# Substitutions in an antibody Fv against ferredoxin III

The target was bacterial ferredoxin III: MNKIVSYTRAGKPWAPRFIESIDIEKCLGCGRCYKVCGREVLELIEKPFEEEEDEFGDDMGNKVMSIVNRENCIGCEACAKACTRKCHVHIEL

The starting Fv, with heavy (HC) and light (LC) chains each numbered sequentially: VH: QVQLVESGGGVVQPGRSLRLSCAASGFTFSNKHMHWVRQAPGKGLEWVAVIFVKSSNAYSVDSVKGRFTISRDNSKNTLFLQMNSLRAEDTAVYYCAKLIPGWGSKQKSAVWGQGTTVTVSS VL: QSVLTQPPSVSAAPGQKVTISCSGSSSIMGLFEVSWYQQLPGTAPKLLIYDDNKRASGIPDRFSGSKSGTSTTLGITGLQTGDEADYYCGTLGLWEPGIVFGGGTKLTVL

Backbone model:
Amino acid sequence: MNKIVSYTRAGKPWAPRFIESIDIEKCLGCGRCYKVCGREVLELIEKPFEEEEDEFGDDMGNKVMSIVNRENCIGCEACAKACTRKCHVHIEL
Amino acid sequence: QVQLVESGGGVVQPGRSLRLSCAASGFTFSNKHMHWVRQAPGKGLEWVAVIFVKSSNAYSVDSVKGRFTISRDNSKNTLFLQMNSLRAEDTAVYYCAKLIPGWGSKQKSAVWGQGTTVTVSS
Amino acid sequence: QSVLTQPPSVSAAPGQKVTISCSGSSSIMGLFEVSWYQQLPGTAPKLLIYDDNKRASGIPDRFSGSKSGTSTTLGITGLQTGDEADYYCGTLGLWEPGIVFGGGTKLTVL
Repeated sequence: MNKIVSYTRAGKPWAPRFIESIDIEKCLGCGRCYKVCGREVLELIEKPFEEEEDEFGDDMGNKVMSIVNRENCIGCEACAKACTRKCHVHIEL
Repeated sequence: QVQLVESGGGVVQPGRSLRLSCAASGFTFSNKHMHWVRQAPGKGLEWVAVIFVKSSNAYSVDSVKGRFTISRDNSKNTLFLQMNSLRAEDTAVYYCAKLIPGWGSKQKSAVWGQGTTVTVSS
Repeated sequence: QSVLTQPPSVSAAPGQKVTISCSGSSSIMGLFEVSWYQQLPGTAPKLLIYDDNKRASGIPDRFSGSKSGTSTTLGITGLQTGDEADYYCGTLGLWEPGIVFGGGTKLTVL
């Protein structure tokens, strides 16, 4: 396979970096990456187990981000830039 | 009984350092994300930093990045803010807080301390 | 200036009704839940409203919140002199590292 190369409007080449994995241990389930992507690559899913509510009625969240359609990724890395926990791993193909 | 009490504020010259402490009581501290929020005299609230429950994950506002370090000691129920290279614009009341972050968690309450005053002037 | 816009001040007589708006760009407002905080003179803030429209524990039902698009509103009915305070909205932004607060609104009860 040839390396994938994309171009800016001005014709400058760049190498897209496609989503490979998300570290669900770091993920807060905030949804920033989902909202910035918009290409149906990501979806919030339930954690393997639910956290108990604390003494305030709060929980730490019961959702994490998952890659559901990696083939829709264009390699822009916007999801990683929006992530405050640095959960996303991207690779060149 | 739920309480956050800040300390360590004072008057310092620009370029100096201060370390703020926040003692927590009446709730389980170790499983809460904790924040510092500041308020300059006569101004609004400005978020400063957060430290998450899992190790070493902390974030701060750009204006203090590289100068301020948030940390915690869960065994002592204490939150810290190390403030280096202080500037006049850092003058504010500093609040320790448990806030509603919207980070996939459901949160029905917030806890704020009374604040500690930091004044940076020549 | 704050990236979340609130009116600097509002006023009304006791028993009256007032609303306080909070708005911003689509990258900040309208994506995540909004909270409202009350700061009485000389005190720390306290939570009034979370998840856009839910009252915190102990908050009377004359305080309400609503959200429409990129704008949210705190409503206060039956104004009391003890409601005189500064009010802040807060939310997450898409690109912001932490919580974004509005500039605050001073409520005067005349």

None of these binders was made or assayed; their structures and binding effects are all predictions.

## Trial 1: HC Lys98 to His

In the starting design, the first template, HC Lys98 of CDR-H3 lay against target Phe56 and formed a salt bridge with target Asp58. Replacing it with His reduced predicted binding, and the substitution was dropped. No reliable pose emerged, but the shorter histidine may have been unable to reach the aspartate.

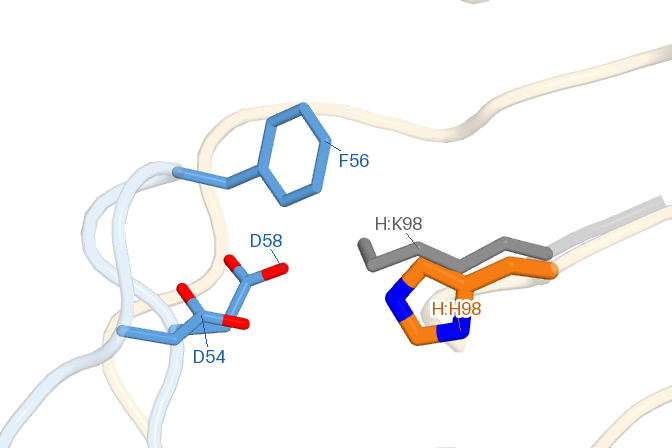
HC Lys98 to His near target Asp54, Phe56 and Asp58, with the old side chain gray, the new one orange and target residues blue. These views use one predicted model apiece and draw its polar contacts as dashes; the description keeps to bonds found in a majority of the models.

## Trial 2: HC Phe52 to Thr

Thr replaced HC Phe52, a CDR-H2 residue that rested on target Leu28 and Arg85. The variant scored below the template and was set aside. Its placement was uncertain, so one can only suggest that a polar side chain branching close to the backbone suited this spot poorly.

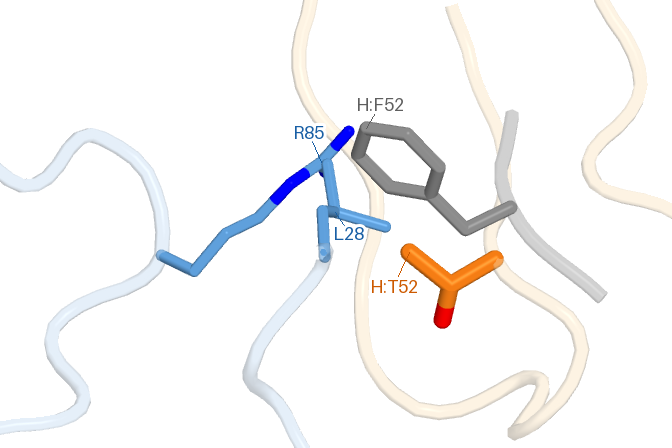
HC Phe52 to Thr beside target Leu28 and Arg85.

## Trial 3: HC His33 to Met

HC His33 in CDR-H1, which only grazed target Leu28, became Met. Predicted affinity fell, so the histidine stayed. There was no dependable model of the complex, and so faint an original contact did not explain the loss. The ring may have helped support the neighboring loops.

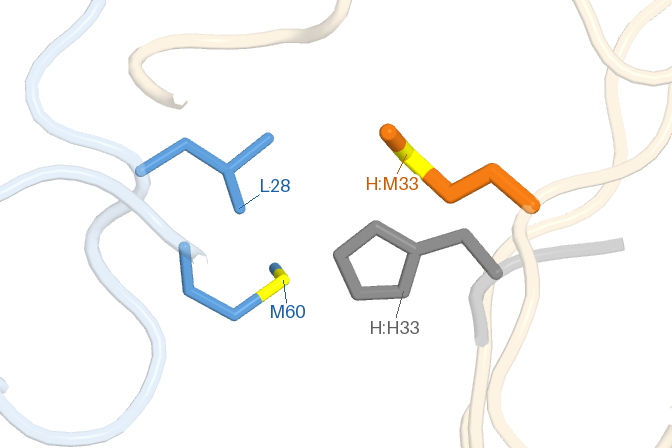
HC His33 to Met with target Leu28 and Met60.

## Trial 4: HC Lys32 to Ala

This substitution cut HC Lys32 back to Ala. The CDR-H1 lysine had packed against target Asp54 and Phe56 and formed salt bridges with Asp54 and Glu55. Predicted binding was essentially unchanged, and the template was retained.

The alanine just brushed target Asp59, which gained hydrogen bonds with the backbones of HC Asn31 and HC His33. Meanwhile, HC Val2 and HC Phe27 lost their packing on target Phe56. The target's acidic loop seemed to settle differently, trading one set of contacts for another of similar worth.

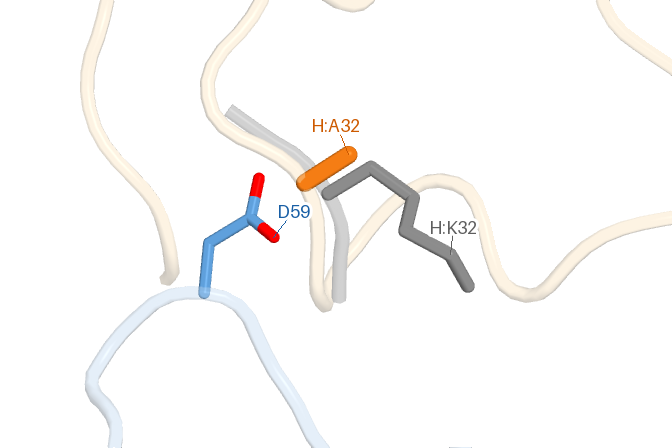
HC Lys32 to Ala next to target Asp59.

## Trial 5: LC Leu94 to Ser

LC Leu94 in CDR-L3, which leaned on target Arg32, was changed to Ser. The substitution was expected to hurt binding and was not kept. The variant could not be placed with confidence. Arginine has a hydrocarbon stem that leucine can cover, and a small, polar serine probably covered it less well.

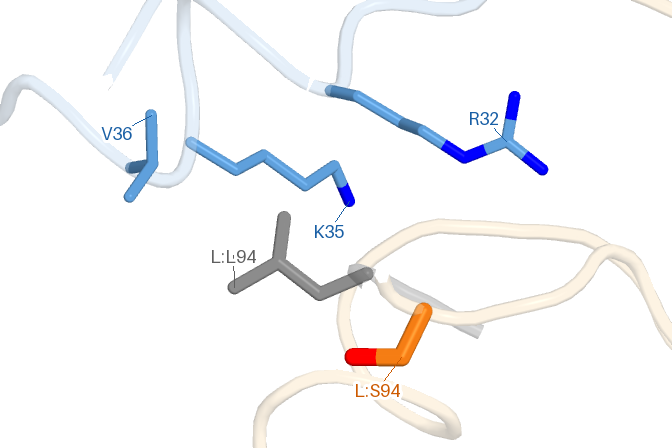
LC Leu94 to Ser with target Arg32, Lys35 and Val36.

## Trial 6: HC Lys32 to Leu and HC Ser105 to His

Leu replaced HC Lys32, the partner of target Asp54, Glu55 and Phe56, while His replaced HC Ser105, which skimmed target Asp59, Met60 and Gly61 from CDR-H3. Together they lowered predicted affinity, and both were discarded. No trustworthy pose was obtained. Since alanine had been tolerated at HC position 32, lost charge alone was an unlikely cause; either new side chain may have fitted badly against the acidic loop.

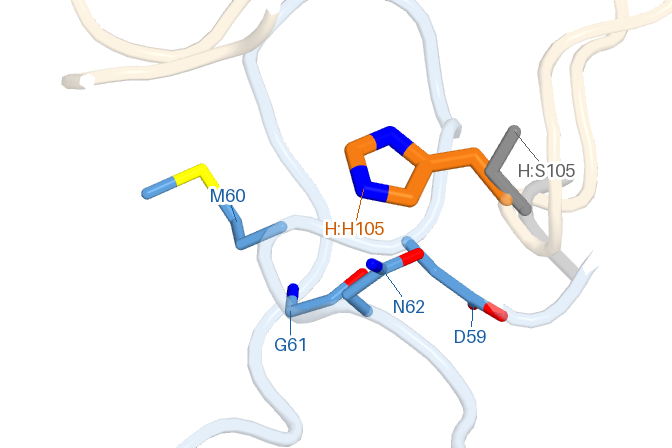
HC Ser105 to His alongside target Asp59, Met60, Gly61 and Asn62.

## Trial 7: HC Ser105 to Ala and LC Pro97 to Trp

HC Ser105, lightly touching target Asp59 through Gly61, became Ala, and LC Pro97, at the edge of target Thr84, became Trp. The pair scored below the template and went no further. The binding geometry was unresolved. Exchanging a rigid proline for a bulky ring could have disturbed CDR-L3, although losing the serine hydroxyl could also have mattered.

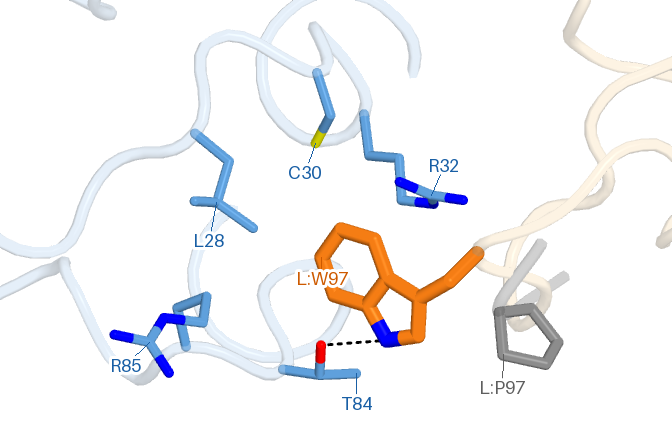
LC Pro97 to Trp with target Leu28, Cys30, Arg32, Thr84 and Arg85.

## Trial 8: HC Phe52 to Gly and HC Trp103 to Phe

HC Phe52, lying on target Leu28 and Arg85, became Gly, and HC Trp103, lying on target Leu28 and Cys30, became Phe. Predicted binding was improved, and this variant became the template.

The glycine scarcely reached target Leu28, and the new CDR-H3 phenylalanine kept the contact with Cys30. Nearby, HC Asn57 gained packing on target Lys26 and Leu28 and a hydrogen bond to the Lys26 backbone, while HC Tyr59 lost its bond to the backbone of target Thr84. Glycine may have let CDR-H2 settle closer in a way threonine could not, but neither substitution was tried alone, so neither could be credited separately.

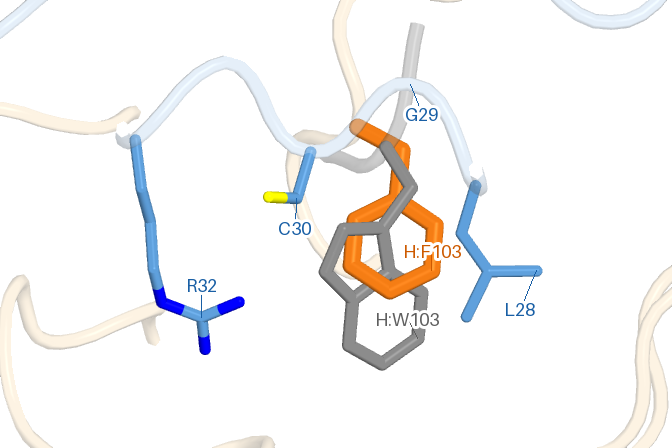
HC Trp103 to Phe near target Leu28, Gly29, Cys30 and Arg32.

## Trial 9: HC Gly102 to Asp

Asp replaced HC Gly102, a CDR-H3 residue with no consistent target contact. The variant scored about level with the template and was not adopted. The aspartate found no steady partner either, which probably explained its small effect. Elsewhere, HC Phe103 gained packing on target Leu28, but HC Asn57 lost its bond to target Lys26, and HC Lys54 approached the like-charged target Lys47.

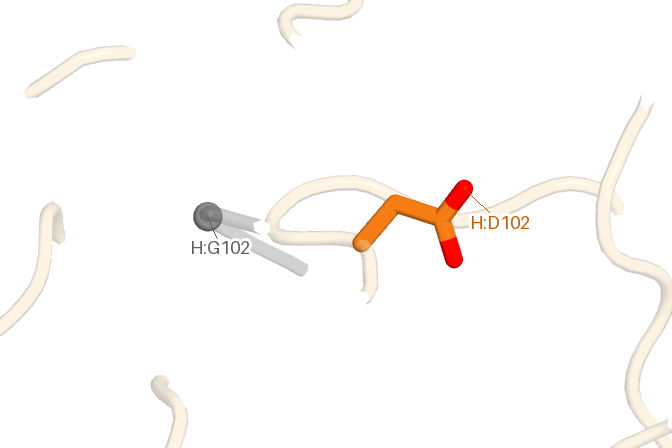
HC Gly102 to Asp, with no target residue near enough to be drawn.

## Trial 10: HC Lys98 to Tyr and HC Gly102 to Phe

HC Lys98, which touched target Phe56 and paired with Asp58, was changed to Tyr, and the unengaged HC Gly102 to Phe. Predicted affinity held roughly steady, leaving the template as it was.

The tyrosine still packed on target Phe56 and made a hydrogen bond to Asp58, suggesting that reach might matter more than charge here. HC Phe102 settled on target Gly29 and Cys30, but HC Phe103 lost its contact with that cysteine. One ring may simply have displaced another, although opposing effects of the two substitutions could not be excluded.

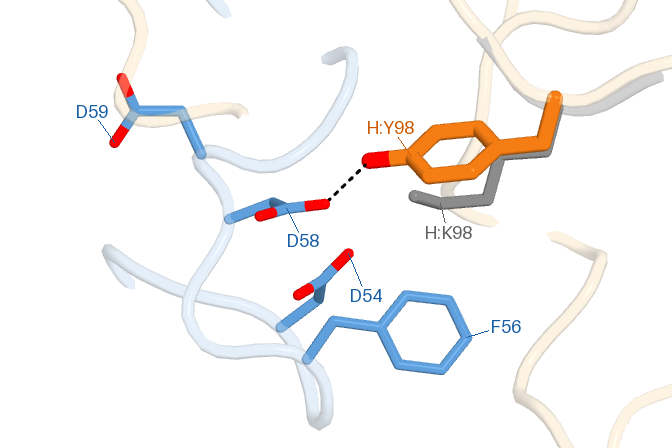
HC Lys98 to Tyr among target Asp54, Phe56, Asp58 and Asp59.

## Trial 11: HC Asn57 to Lys

Lys took the place of HC Asn57 in CDR-H2. The asparagine had packed on target Lys26 and Leu28 and formed hydrogen bonds with the Lys26 backbone and with Arg85. Predicted affinity fell sharply, and the substitution was rejected.

No convincing pose remained. A compact amide can both donate and accept hydrogen bonds, whereas lysine only donates. The longer side chain probably broke this arrangement while bringing positive charge close to target Lys26 and Arg85.

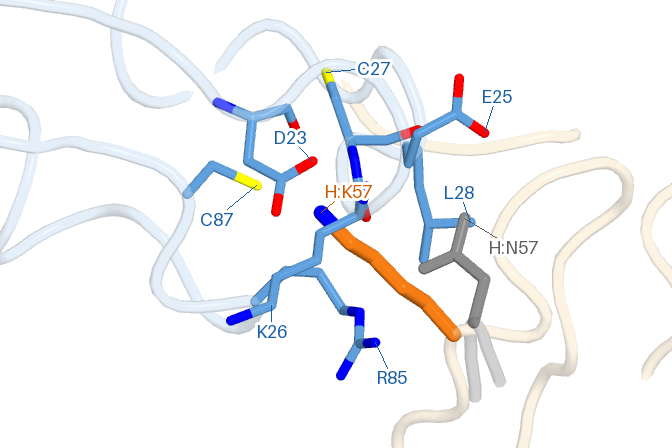
HC Asn57 to Lys with target residues including Glu25, Lys26, Leu28 and Arg85.

## Trial 12: HC Asn57 to Glu and LC Gly93 to Glu

Glu replaced both HC Asn57, the partner of target Lys26, Leu28 and Arg85, and LC Gly93, whose backbone formed a hydrogen bond with target Arg32. This variant scored far below the template, which stayed in place.

The complex could not be modelled reliably. Glutamate is longer than asparagine and cannot donate a hydrogen bond to a backbone carbonyl, so HC position 57 may have needed a short, neutral amide. A side chain at LC position 93 might also have distorted CDR-L3, and the trial did not separate these effects.

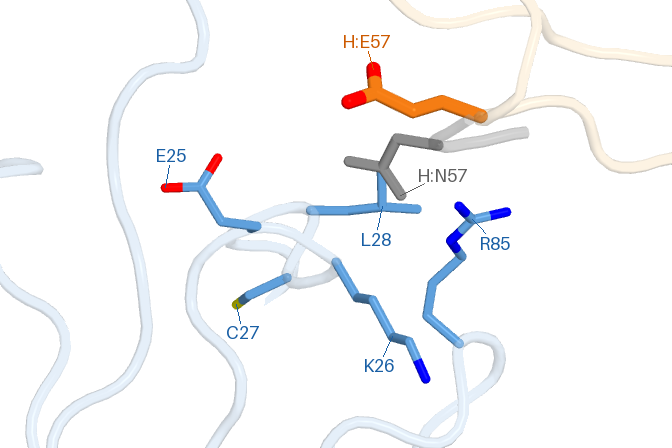
HC Asn57 to Glu beside target Glu25, Lys26, Cys27, Leu28 and Arg85.

## Trial 13: HC Ser105 to Gly and LC Gly98 to Asp

HC Ser105, now in marginal contact with target Asp59 and Lys63, became Gly, and LC Gly98, which grazed target Arg32, became Asp. The combination was expected to reduce affinity and was not carried forward.

The new glycine made no lasting contact, and the aspartate stayed at the fringe of target Arg32 without forming a salt bridge. HC Tyr59 shifted from target Thr84 to Arg85. These small changes did not clearly account for the loss.

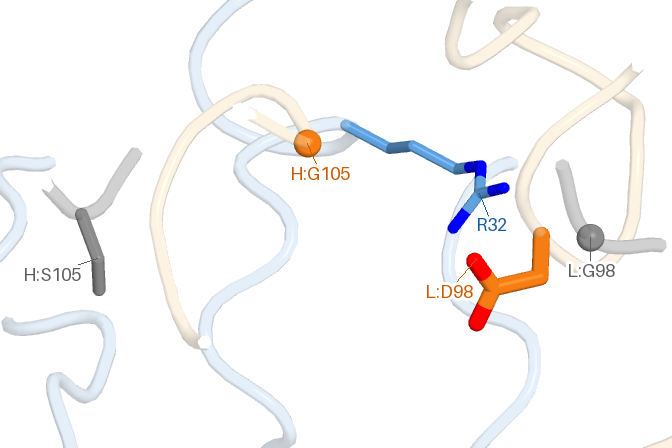
HC Ser105 to Gly and LC Gly98 to Asp, with target Arg32.

## Trial 14: HC Pro101 to Trp

HC Pro101 in CDR-H3, which had no stable contact with the target, was replaced by Trp. Predicted affinity rose, and the variant took over as the template.

The tryptophan packed on target Cys30 and formed a hydrogen bond with the backbone of Leu28. Its indole offers both a broad nonpolar face and an NH donor, which probably suited this patch of exposed backbone. Among the surrounding changes, HC Phe103 left target Cys30, the HC Asn57 backbone partner switched from target Lys26 to Cys27, and the LC Pro97 backbone gained a bond to target Arg32.

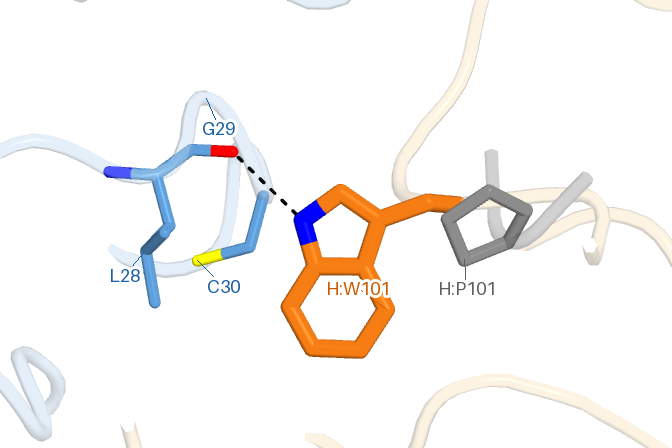
HC Pro101 to Trp with target Leu28, Gly29 and Cys30.

## Trial 15: HC Gln107 to Lys

Lys replaced HC Gln107, a CDR-H3 residue that only brushed target Asp59. The substitution was expected to enhance affinity and was kept.

The lysine made only glancing contact with target Phe56, Asp58 and Asp59, so general attraction to the acidic loop was a more plausible cause than any specific pairing. HC Ser105 also gained packing and a hydrogen bond at target Asp58, and HC Lys32 reached target Met60, while HC Asn57 lost its bond to target Cys27 and HC Tyr59 left target Arg85.

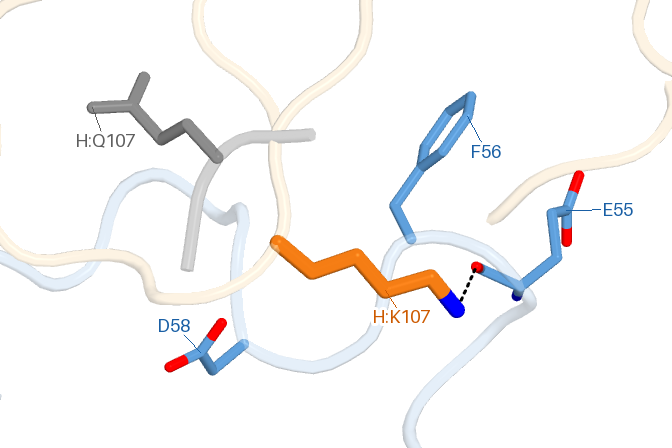
HC Gln107 to Lys near target Glu55, Phe56 and Asp58.

## The resulting design

The best design came from trial 15 and scored far above the start, with a confidently predicted interface. It carried HC Phe52 to Gly, HC Pro101 to Trp, HC Trp103 to Phe and HC Gln107 to Lys.

Its sequence: VH: QVQLVESGGGVVQPGRSLRLSCAASGFTFSNKHMHWVRQAPGKGLEWVAVIGVKSSNAYSVDSVKGRFTISRDNSKNTLFLQMNSLRAEDTAVYYCAKLIWGFGSKKKSAVWGQGTTVTVSS VL: QSVLTQPPSVSAAPGQKVTISCSGSSSIMGLFEVSWYQQLPGTAPKLLIYDDNKRASGIPDRFSGSKSGTSTTLGITGLQTGDEADYYCGTLGLWEPGIVFGGGTKLTVL

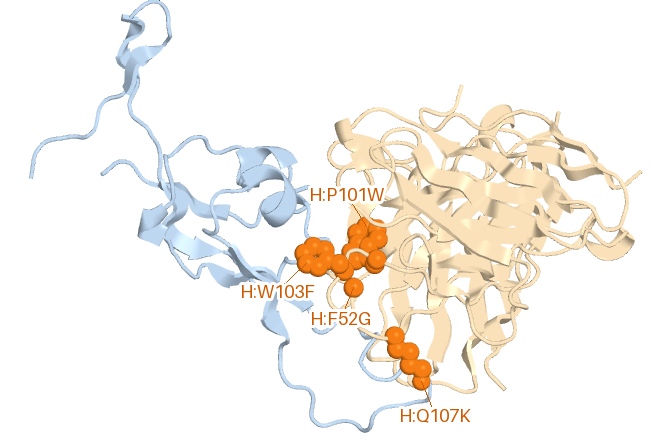
The final complex, with the target pale blue, the binder pale orange and side chains that differ from the start as orange spheres.

## What this target wants from a binder

Around target Lys26 to Cys30, the predictions favored hydrogen bonds to the backbone combined with close packing: a short amide at HC Asn57 and a large aromatic donor at HC Trp101. HC Gly52 and HC Phe103 were favored as a pair, with the ring ending up against target Gly31, Tyr34, Lys35 and Leu44.

Along the target's acidic loop, they favored a long polar side chain at HC position 98 and lysine at HC position 107, although the charge of HC Lys32 was dispensable. In the final model, HC Val2, HC Phe27 and HC Val111 gave target Phe56 nonpolar cover. Target Arg32 was held by CDR-L3 backbone hydrogen bonds and hydrophobic side chains, including LC Leu94.

The predictions argued most strongly against a long, charged residue at HC position 57. They also disfavored HC His98, HC Thr52, HC Met33 and LC Ser94. Every variant that replaced HC Ser105 scored lower, but each carried a second substitution, so the case for keeping that serine was only suggestive.